Designing a minibinder against riboflavin synthase

The target is riboflavin synthase: MKIGIADTTFARVDMAAFAIDEIKKNSDAEIVRYTVPGFKDLPVACKKLIEDDKCDIVVALGMAGPMPIDKQCAHEASTGLQHVQLMTNKHILEVFVHMDESKSEREIYEIAKNRAAKHALNALELLKGKTTLTKNAGMGKRQGKQDEGPIKVSK

The starting binder is: SDEVEALFEELREEYSPEDIENLREGYRLMKAGEPELSNERILFYVKFYYGGFKNMNPGASPEELYEEFKEFMQDIVRASAEIAARERRR

Here is the predicted structure of the unmutated complex.
Amino acid sequence: MKIGIADTTFARVDMAAFAIDEIKKNSDAEIVRYTVPGFKDLPVACKKLIEDDKCDIVVALGMAGPMPIDKQCAHEASTGLQHVQLMTNKHILEVFVHMDESKSEREIYEIAKNRAAKHALNALELLKGKTTLTKNAGMGKRQGKQDEGPIKVSK
Amino acid sequence: SDEVEALFEELREEYSPEDIENLREGYRLMKAGEPELSNERILFYVKFYYGGFKNMNPGASPEELYEEFKEFMQDIVRASAEIAARERRR
């Protein structure tokens, strides 16, 4: 079982370290890490991890600034990751953190840490099979933020 | 303003004078493009961009980075304004 980790130098939190720690605590998976400059470079990095390094799944991590151009660039990177997934028939867990998600560096750090760790666990669950997450369906599971729970319908 | 100068004075504990000159220029550019954001939010974002820019240019001094960082911030502000205008037209 081989997990690819793709991350960026532009990011201001070492999210890959948190994802790797979580994987090591919960599996014996082999880890291959590929660091690129920015999140627009992540689609090629993930494709190489899947095709050249034979990773079974990838976790792709990046941080985006708060401005409209950052959101557009993150969207373009996400679209590229979706293309790679369809081309390779492999899951890529996207871990993007935007600087406008909170007003403080400490909260951004905690969001980044939690989201990276929780998506690493999601990657491990996906590797077990397509039914391992079914118990959580509809439960409002969040990464980087508190779970919302299911929508309650009274009466 | 006095609030802005207090914010930059606090940065002297973390940043060199040359880093602060770059941060002031980034602040000026972002404030002009995003006048609705609080001074603290603008500085928080500019610190993010400057740190990331430095990470992409290891070994460069703040003086060596000044013109390229200025252009980087100008591009972010200009591109974001263009996207916002395009979205309103839709």

All structures and effects described here are determined by computation, and none is measured by experiment.

1. We begin with Phe48Ile and Tyr49Arg in the binder's third helix and Phe72Leu in its fourth. Phe48 nestles among the target's Phe10, Arg12, Met63, Ala64, Gly65 and Met99. Tyr49 lies along target residues Gly65 to Met67 and hydrogen-bonds to Asp70, while Phe72 meets target Phe10. Predicted affinity decreases sharply from the start, and the variant cannot be placed reliably on the target. Losing three aromatic rings probably removes much of the hydrophobic fit, though their roles cannot be separated.

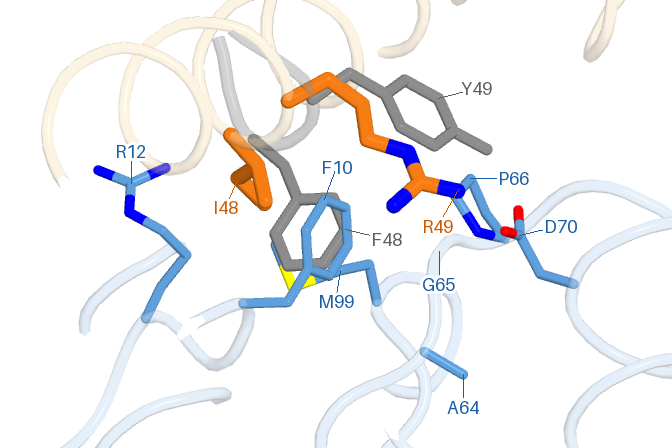
Phe48Ile and Tyr49Arg are laid onto the earlier pose near target Phe10, Arg12 and Asp70, with old side chains gray, new ones orange and target residues blue. Each close-up shows one of several predicted models, with close polar atoms joined by dashes; the text goes by what most predictions agree on, which may be fewer bonds.

2. The next variant combines Phe44Val and Phe53Gln in the third helix with Ile83Phe in the fourth. Phe44 rests against target Met99 and Lys103 to Glu105, Phe53 grazes target Phe10, and Ile83 meets target Pro68, Ile69 and Gln72. The modelled interaction gets much weaker than that of the starting design, which remains the current lead. No dependable arrangement emerges. Valine may leave a gap, or the new ring may crowd the target helix.

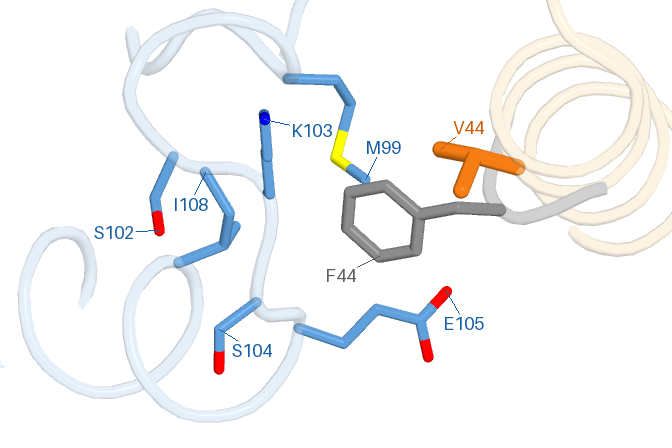
Phe44Val is shown with target Met99, Lys103 and Glu105.

3. Ser80Glu alone changes a small fourth-helix residue that sits against target Met67 and Pro68 and hydrogen-bonds to the backbone of Ile69. This variant comes out behind in the prediction, and its position on the target is uncertain. A longer, charged side chain plausibly fits poorly so close to the target's backbone.

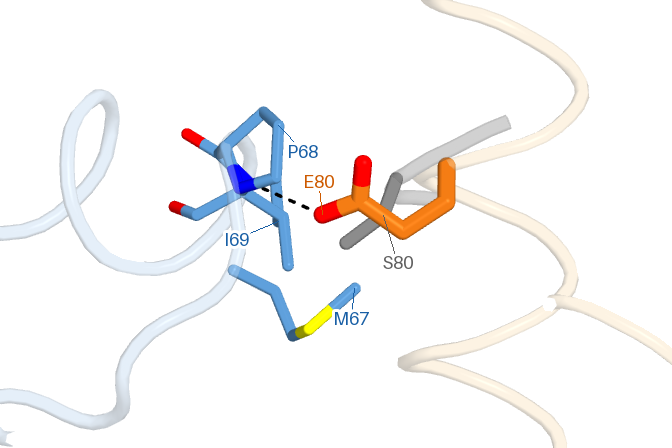
Ser80Glu appears beside target Met67, Pro68 and Ile69.

4. Tyr45Ile, Gly51Phe and Gly52Glu all fall in the third helix. Tyr45 leans on target Pro66, both glycines brush target Arg12, and Gly52 also skims target Phe10. Predicted affinity is far lower, with no trustworthy structure to inspect. Glycine lets a chain approach its partner closely, so the added side chains may obstruct docking, but the lost tyrosine ring could matter too.

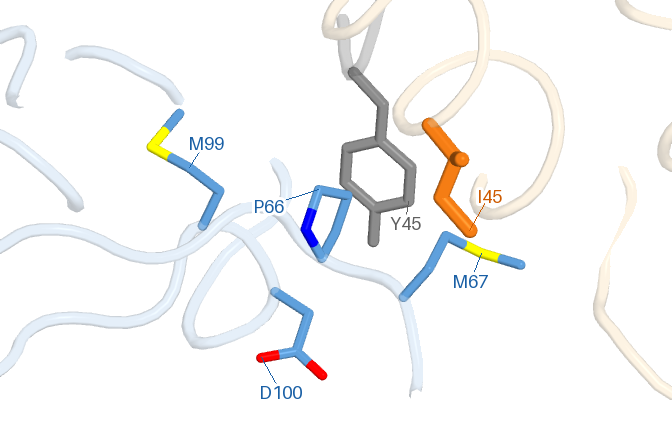
Tyr45Ile is drawn with target Pro66, Met67 and Met99.

5. Now we take Leu37Lys in a binder loop, with Arg41Lys and Met56Gln in the third helix. Leu37 has no lasting target contact, Arg41 lies against target Lys103, and Met56 touches target Phe10. The variant is expected to be a much weaker binder. Its docking is unresolved, although making two hydrophobic positions polar is a possible cause.

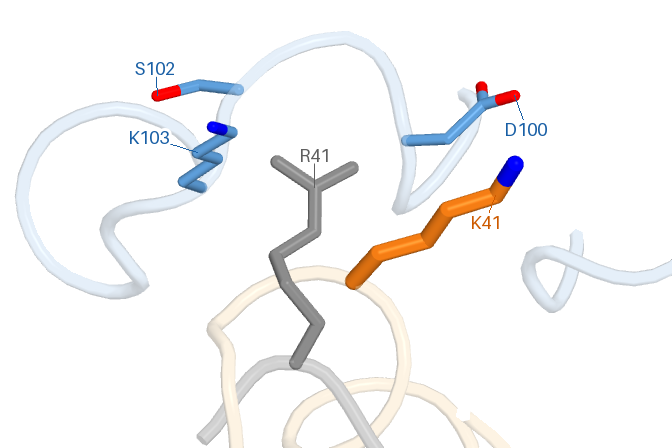
Arg41Lys is shown near target Asp100, Ser102 and Lys103.

6. Leu37Phe changes only that loop leucine, which makes no consistent contact with the target. Predicted affinity increases, and this variant becomes the current lead. The new ring just reaches target Met67, while binder Phe44 loses its contact with target Lys103. Aromatic rings pair well with methionine, so Phe37 may extend the hydrophobic cover there, though so light a touch is only a partial explanation.

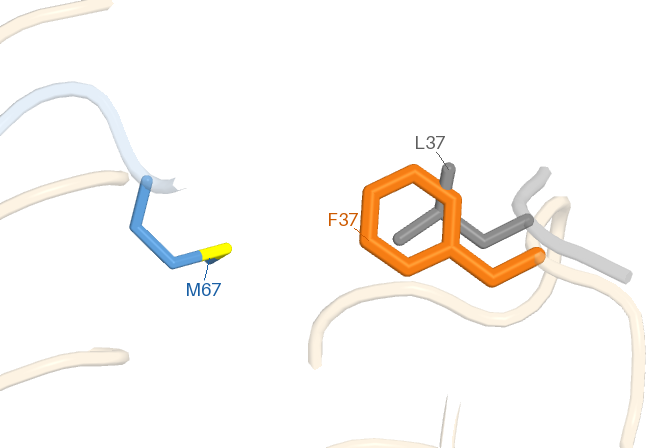
Leu37Phe appears with target Met67.

7. With Phe37 carried forward, we try Phe72Tyr, Ile76Trp and Ile83Leu along the fourth helix. Phe72 contacts target Phe10, Ile76 spans target Met67 and Ile69, and Ile83 meets target Pro68, Ile69 and Gln72. The prediction puts this variant far behind, without a credible binding arrangement. The bulky tryptophan might push the helix away, but the added hydroxyl or altered branching could also disturb the fit.

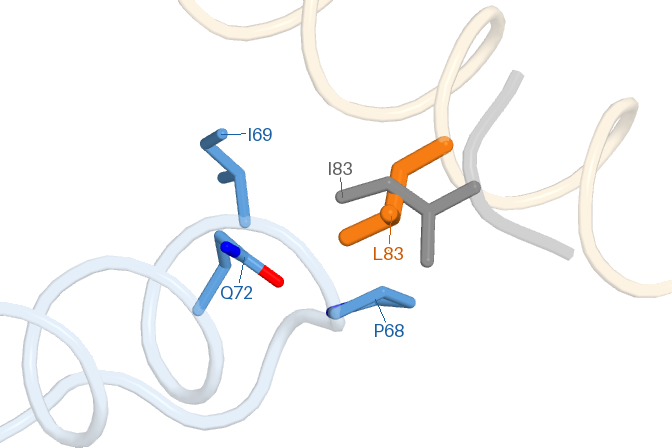
Ile83Leu is drawn beside target Pro68, Ile69 and Gln72.

8. Tyr49Lys replaces just the tyrosine that lines target Gly65, Pro66 and Met67 and hydrogen-bonds to Asp70. The modelled interaction gets much weaker, and the binder has no clear placement. Lysine could in principle pair with aspartate, but charge apparently cannot substitute for a flat ring tipped with a hydroxyl. The earlier variant containing Arg49 fits that reading.

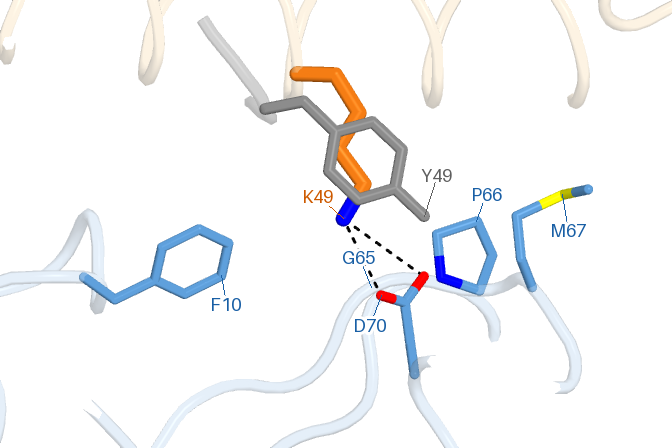
Tyr49Lys is shown with target Gly65, Pro66, Met67 and Asp70.

9. Phe48Trp enlarges the ring seated among target Phe10, Arg12, Met63, Ala64, Gly65 and Met99. Predicted affinity is lower than for the current lead. Tryptophan keeps most of these neighbours but loses Met63. Binder Lys47 and Asn55 also lose their hydrogen bonds to target Arg12 and Thr9, respectively, and binder Tyr49 leaves target Gly65. The larger ring seems to sit differently and displace the residues around it.

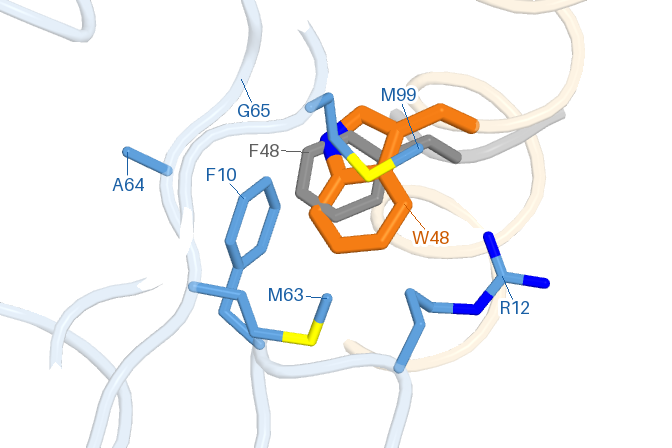
Phe48Trp appears among target Phe10, Arg12, Met63 and Met99.

10. Phe48Glu, Met56Trp and Ile83Ser come together. Phe48 fills the pocket just described, Met56 adjoins target Phe10, and Ile83 rests on the target helix around Ile69. Here predicted affinity decreases steeply, and no reliable complex forms in the model. Burying a charge in a largely nonpolar pocket is probably costly, although the other replacements may contribute.

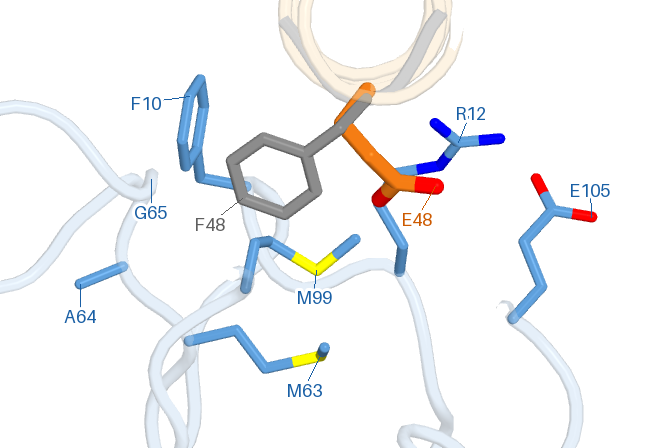
Phe48Glu is laid onto the earlier pose among target Phe10, Arg12, Met63 and Met99.

11. Gly52Trp alters a third-helix glycine in glancing contact with target Phe10 and Arg12. We get a variant that is expected to be a far weaker binder. Tryptophan does settle against Phe10, and binder Phe44 regains target Lys103. However, binder Lys47 and Phe48 both lose their backbone hydrogen bonds to target Arg12, and Phe48 loses target Ala64. Bulk here probably wedges the partners apart, as Glu52 may have done earlier.

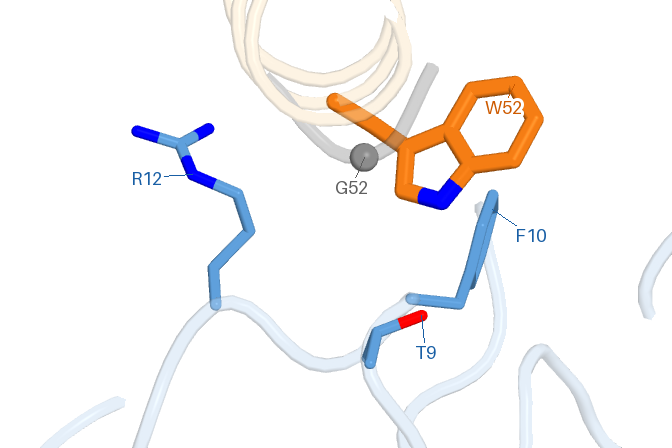
Gly52Trp is drawn with target Thr9, Phe10 and Arg12.

12. Lys47Arg exchanges one positive side chain for another at a third-helix position that makes a backbone hydrogen bond to target Arg12. The variant comes out far behind in the prediction and cannot be positioned with confidence. Arginine's broader tip may be hard to accommodate, but the contacts do not explain so large an effect.

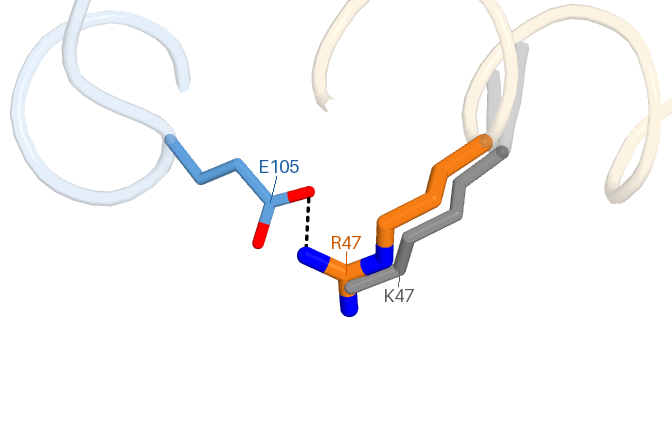
Lys47Arg is shown with target Glu105.

13. Next come Phe48Tyr, Tyr49Lys and Ser80Tyr. Phe48 occupies the pocket by target Met63, while Tyr49 and Ser80 hydrogen-bond to target Asp70 and the Ile69 backbone, respectively. Predicted affinity is much lower, and the binding geometry is uncertain. Tyr49Lys causes a large predicted loss by itself, so we learn little about either new tyrosine.

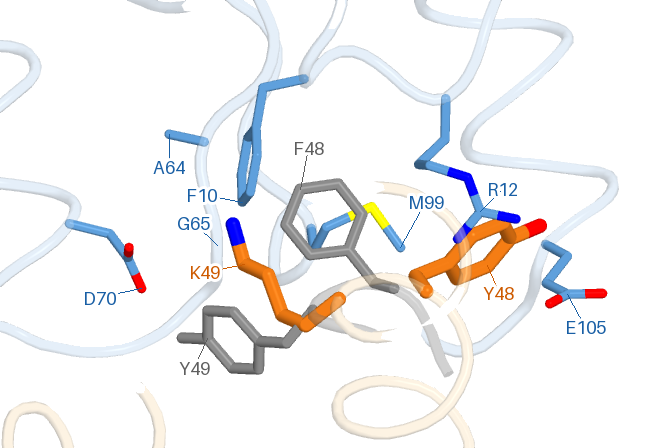
Phe48Tyr and Tyr49Lys are laid onto the earlier pose near target Phe10, Arg12 and Asp70.

14. Ile42Val shortens a third-helix residue that has no persistent target contact. The modelled interaction gets stronger, and Val42 joins Phe37 in the current lead. Valine makes no regular contact either, but nearby Phe44 recovers its contact with target Lys103. A subtle shift in the binder's own packing is possible, since nothing at position 42 directly explains the gain.

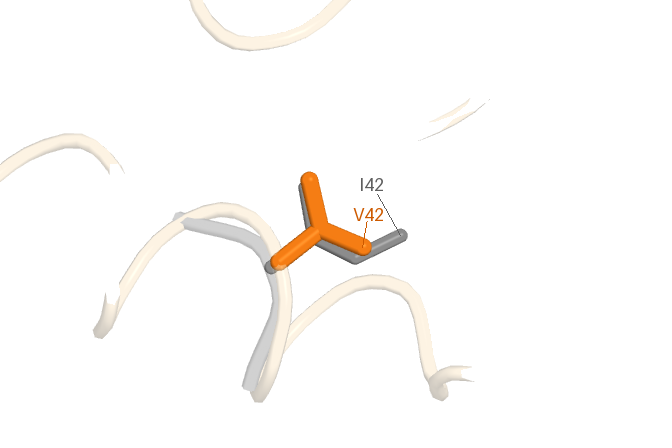
Ile42Val is shown with no target residue close enough to draw.

15. Met30Leu, Arg41Glu and Ala79Gln change the second, third and fourth helices. Met30 touches target Met67, Arg41 holds its positive charge near target Lys103, and Ala79 meets target Ile69. This variant comes out ahead in the prediction, so all three replacements enter the current lead. Leu30 and Gln79 keep the same partners, and Glu41 lightly contacts Lys103. Relief of charge repulsion is a reasonable explanation, but no variant isolates it.

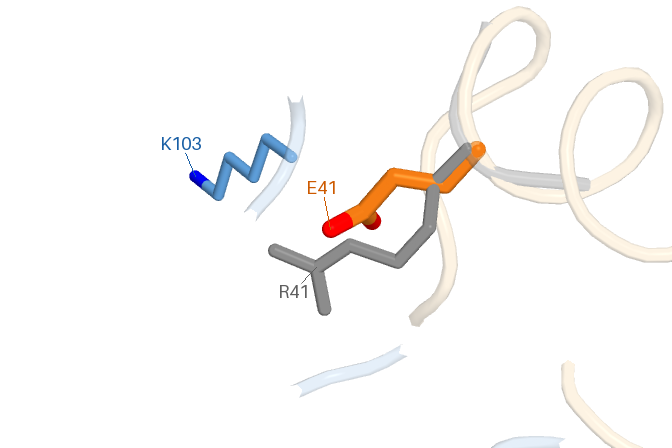
Arg41Glu appears beside target Lys103.

16. Phe48Tyr now accompanies Ile76Val and Ser80Gly. Phe48 sits in its pocket, Ile76 covers target Met67 and Ile69, and Ser80 fits against target residues Met67 to Ile69. Predicted affinity decreases greatly. Tyr48 retains the pocket contacts and adds a hydrogen bond to the backbone of target Met63, and Val76 keeps both partners. Gly80, however, loses the serine's hydrogen bond and only skims target Pro68 and Ile69, while binder Asn55 no longer nestles against target Thr9. A loosened fourth helix may outweigh the new bond, although burying the tyrosine hydroxyl could carry its own cost.

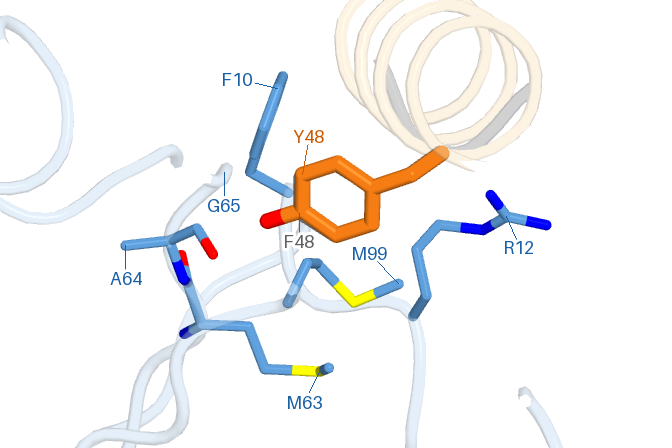
Phe48Tyr is drawn among target Phe10, Arg12, Met63 and Met99.

17. Arg12Lys concerns the binder's own Arg12, a first-helix residue without sustained target contact. Predicted affinity is essentially unchanged, and the current lead stays. Lysine likewise forms no stable contact, so keeping the charge away from the interface probably alters little.

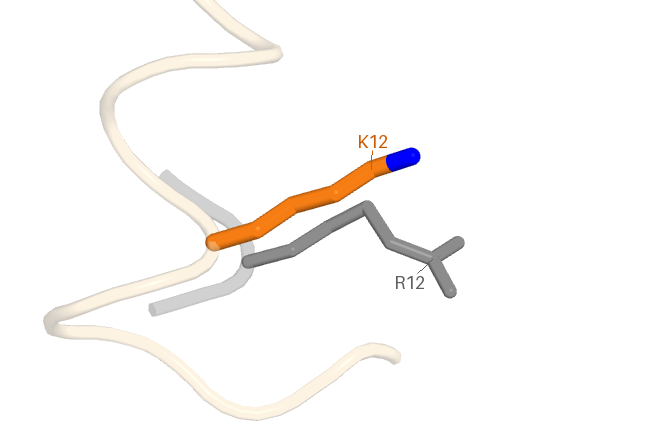
The binder's Arg12Lys is shown with no target residue near enough to draw.

The best design overall carries Met30Leu, Leu37Phe, Arg41Glu, Ile42Val and Ala79Gln. It is expected to be a much stronger binder than the start, and its interface is modelled with confidence.

Its sequence is: SDEVEALFEELREEYSPEDIENLREGYRLLKAGEPEFSNEEVLFYVKFYYGGFKNMNPGASPEELYEEFKEFMQDIVRQSAEIAARERRR

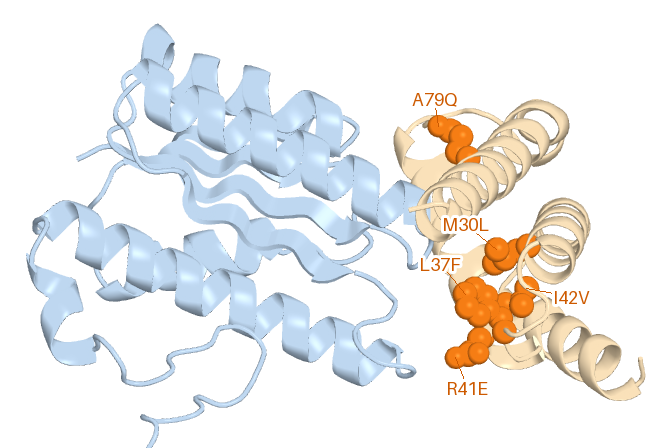
The whole final complex shows the target in pale blue, the binder in pale orange and the side chains that differ from the start as orange spheres.

What, then, does this target want? The predictions favor an aromatic core on the binder's third helix. Phe48 fills the pocket bounded by target Phe10, Met63 and Met99, and Tyr49 covers the target's Gly65 to Met67 loop while bonding to Asp70. Binder Phe44 and Tyr45 flank them, Met56 and Phe72 meet target Phe10, and Asn55 bonds to target Thr9. Lysine is favored at binder position 47 and glycine at 52, where a small residue appears to permit the backbone hydrogen bonds to target Arg12.

On the fourth helix, the predictions favor hydrophobic Ile76 and Ile83 around target Ile69, with a small, hydrogen-bonding Ser80 between them. The predicted gains arise around this core: an aromatic residue at binder position 37 near target Met67, valine at 42, and Leu30, Glu41 and Gln79 as a group, which removes a like charge beside target Lys103.

The predictions disfavor tryptophan at binder positions 48 and 52, a positive side chain in place of Tyr49, glutamate at 80 and even arginine at 47. Added contacts do not reliably raise predicted affinity when existing hydrogen bonds are lost along the way.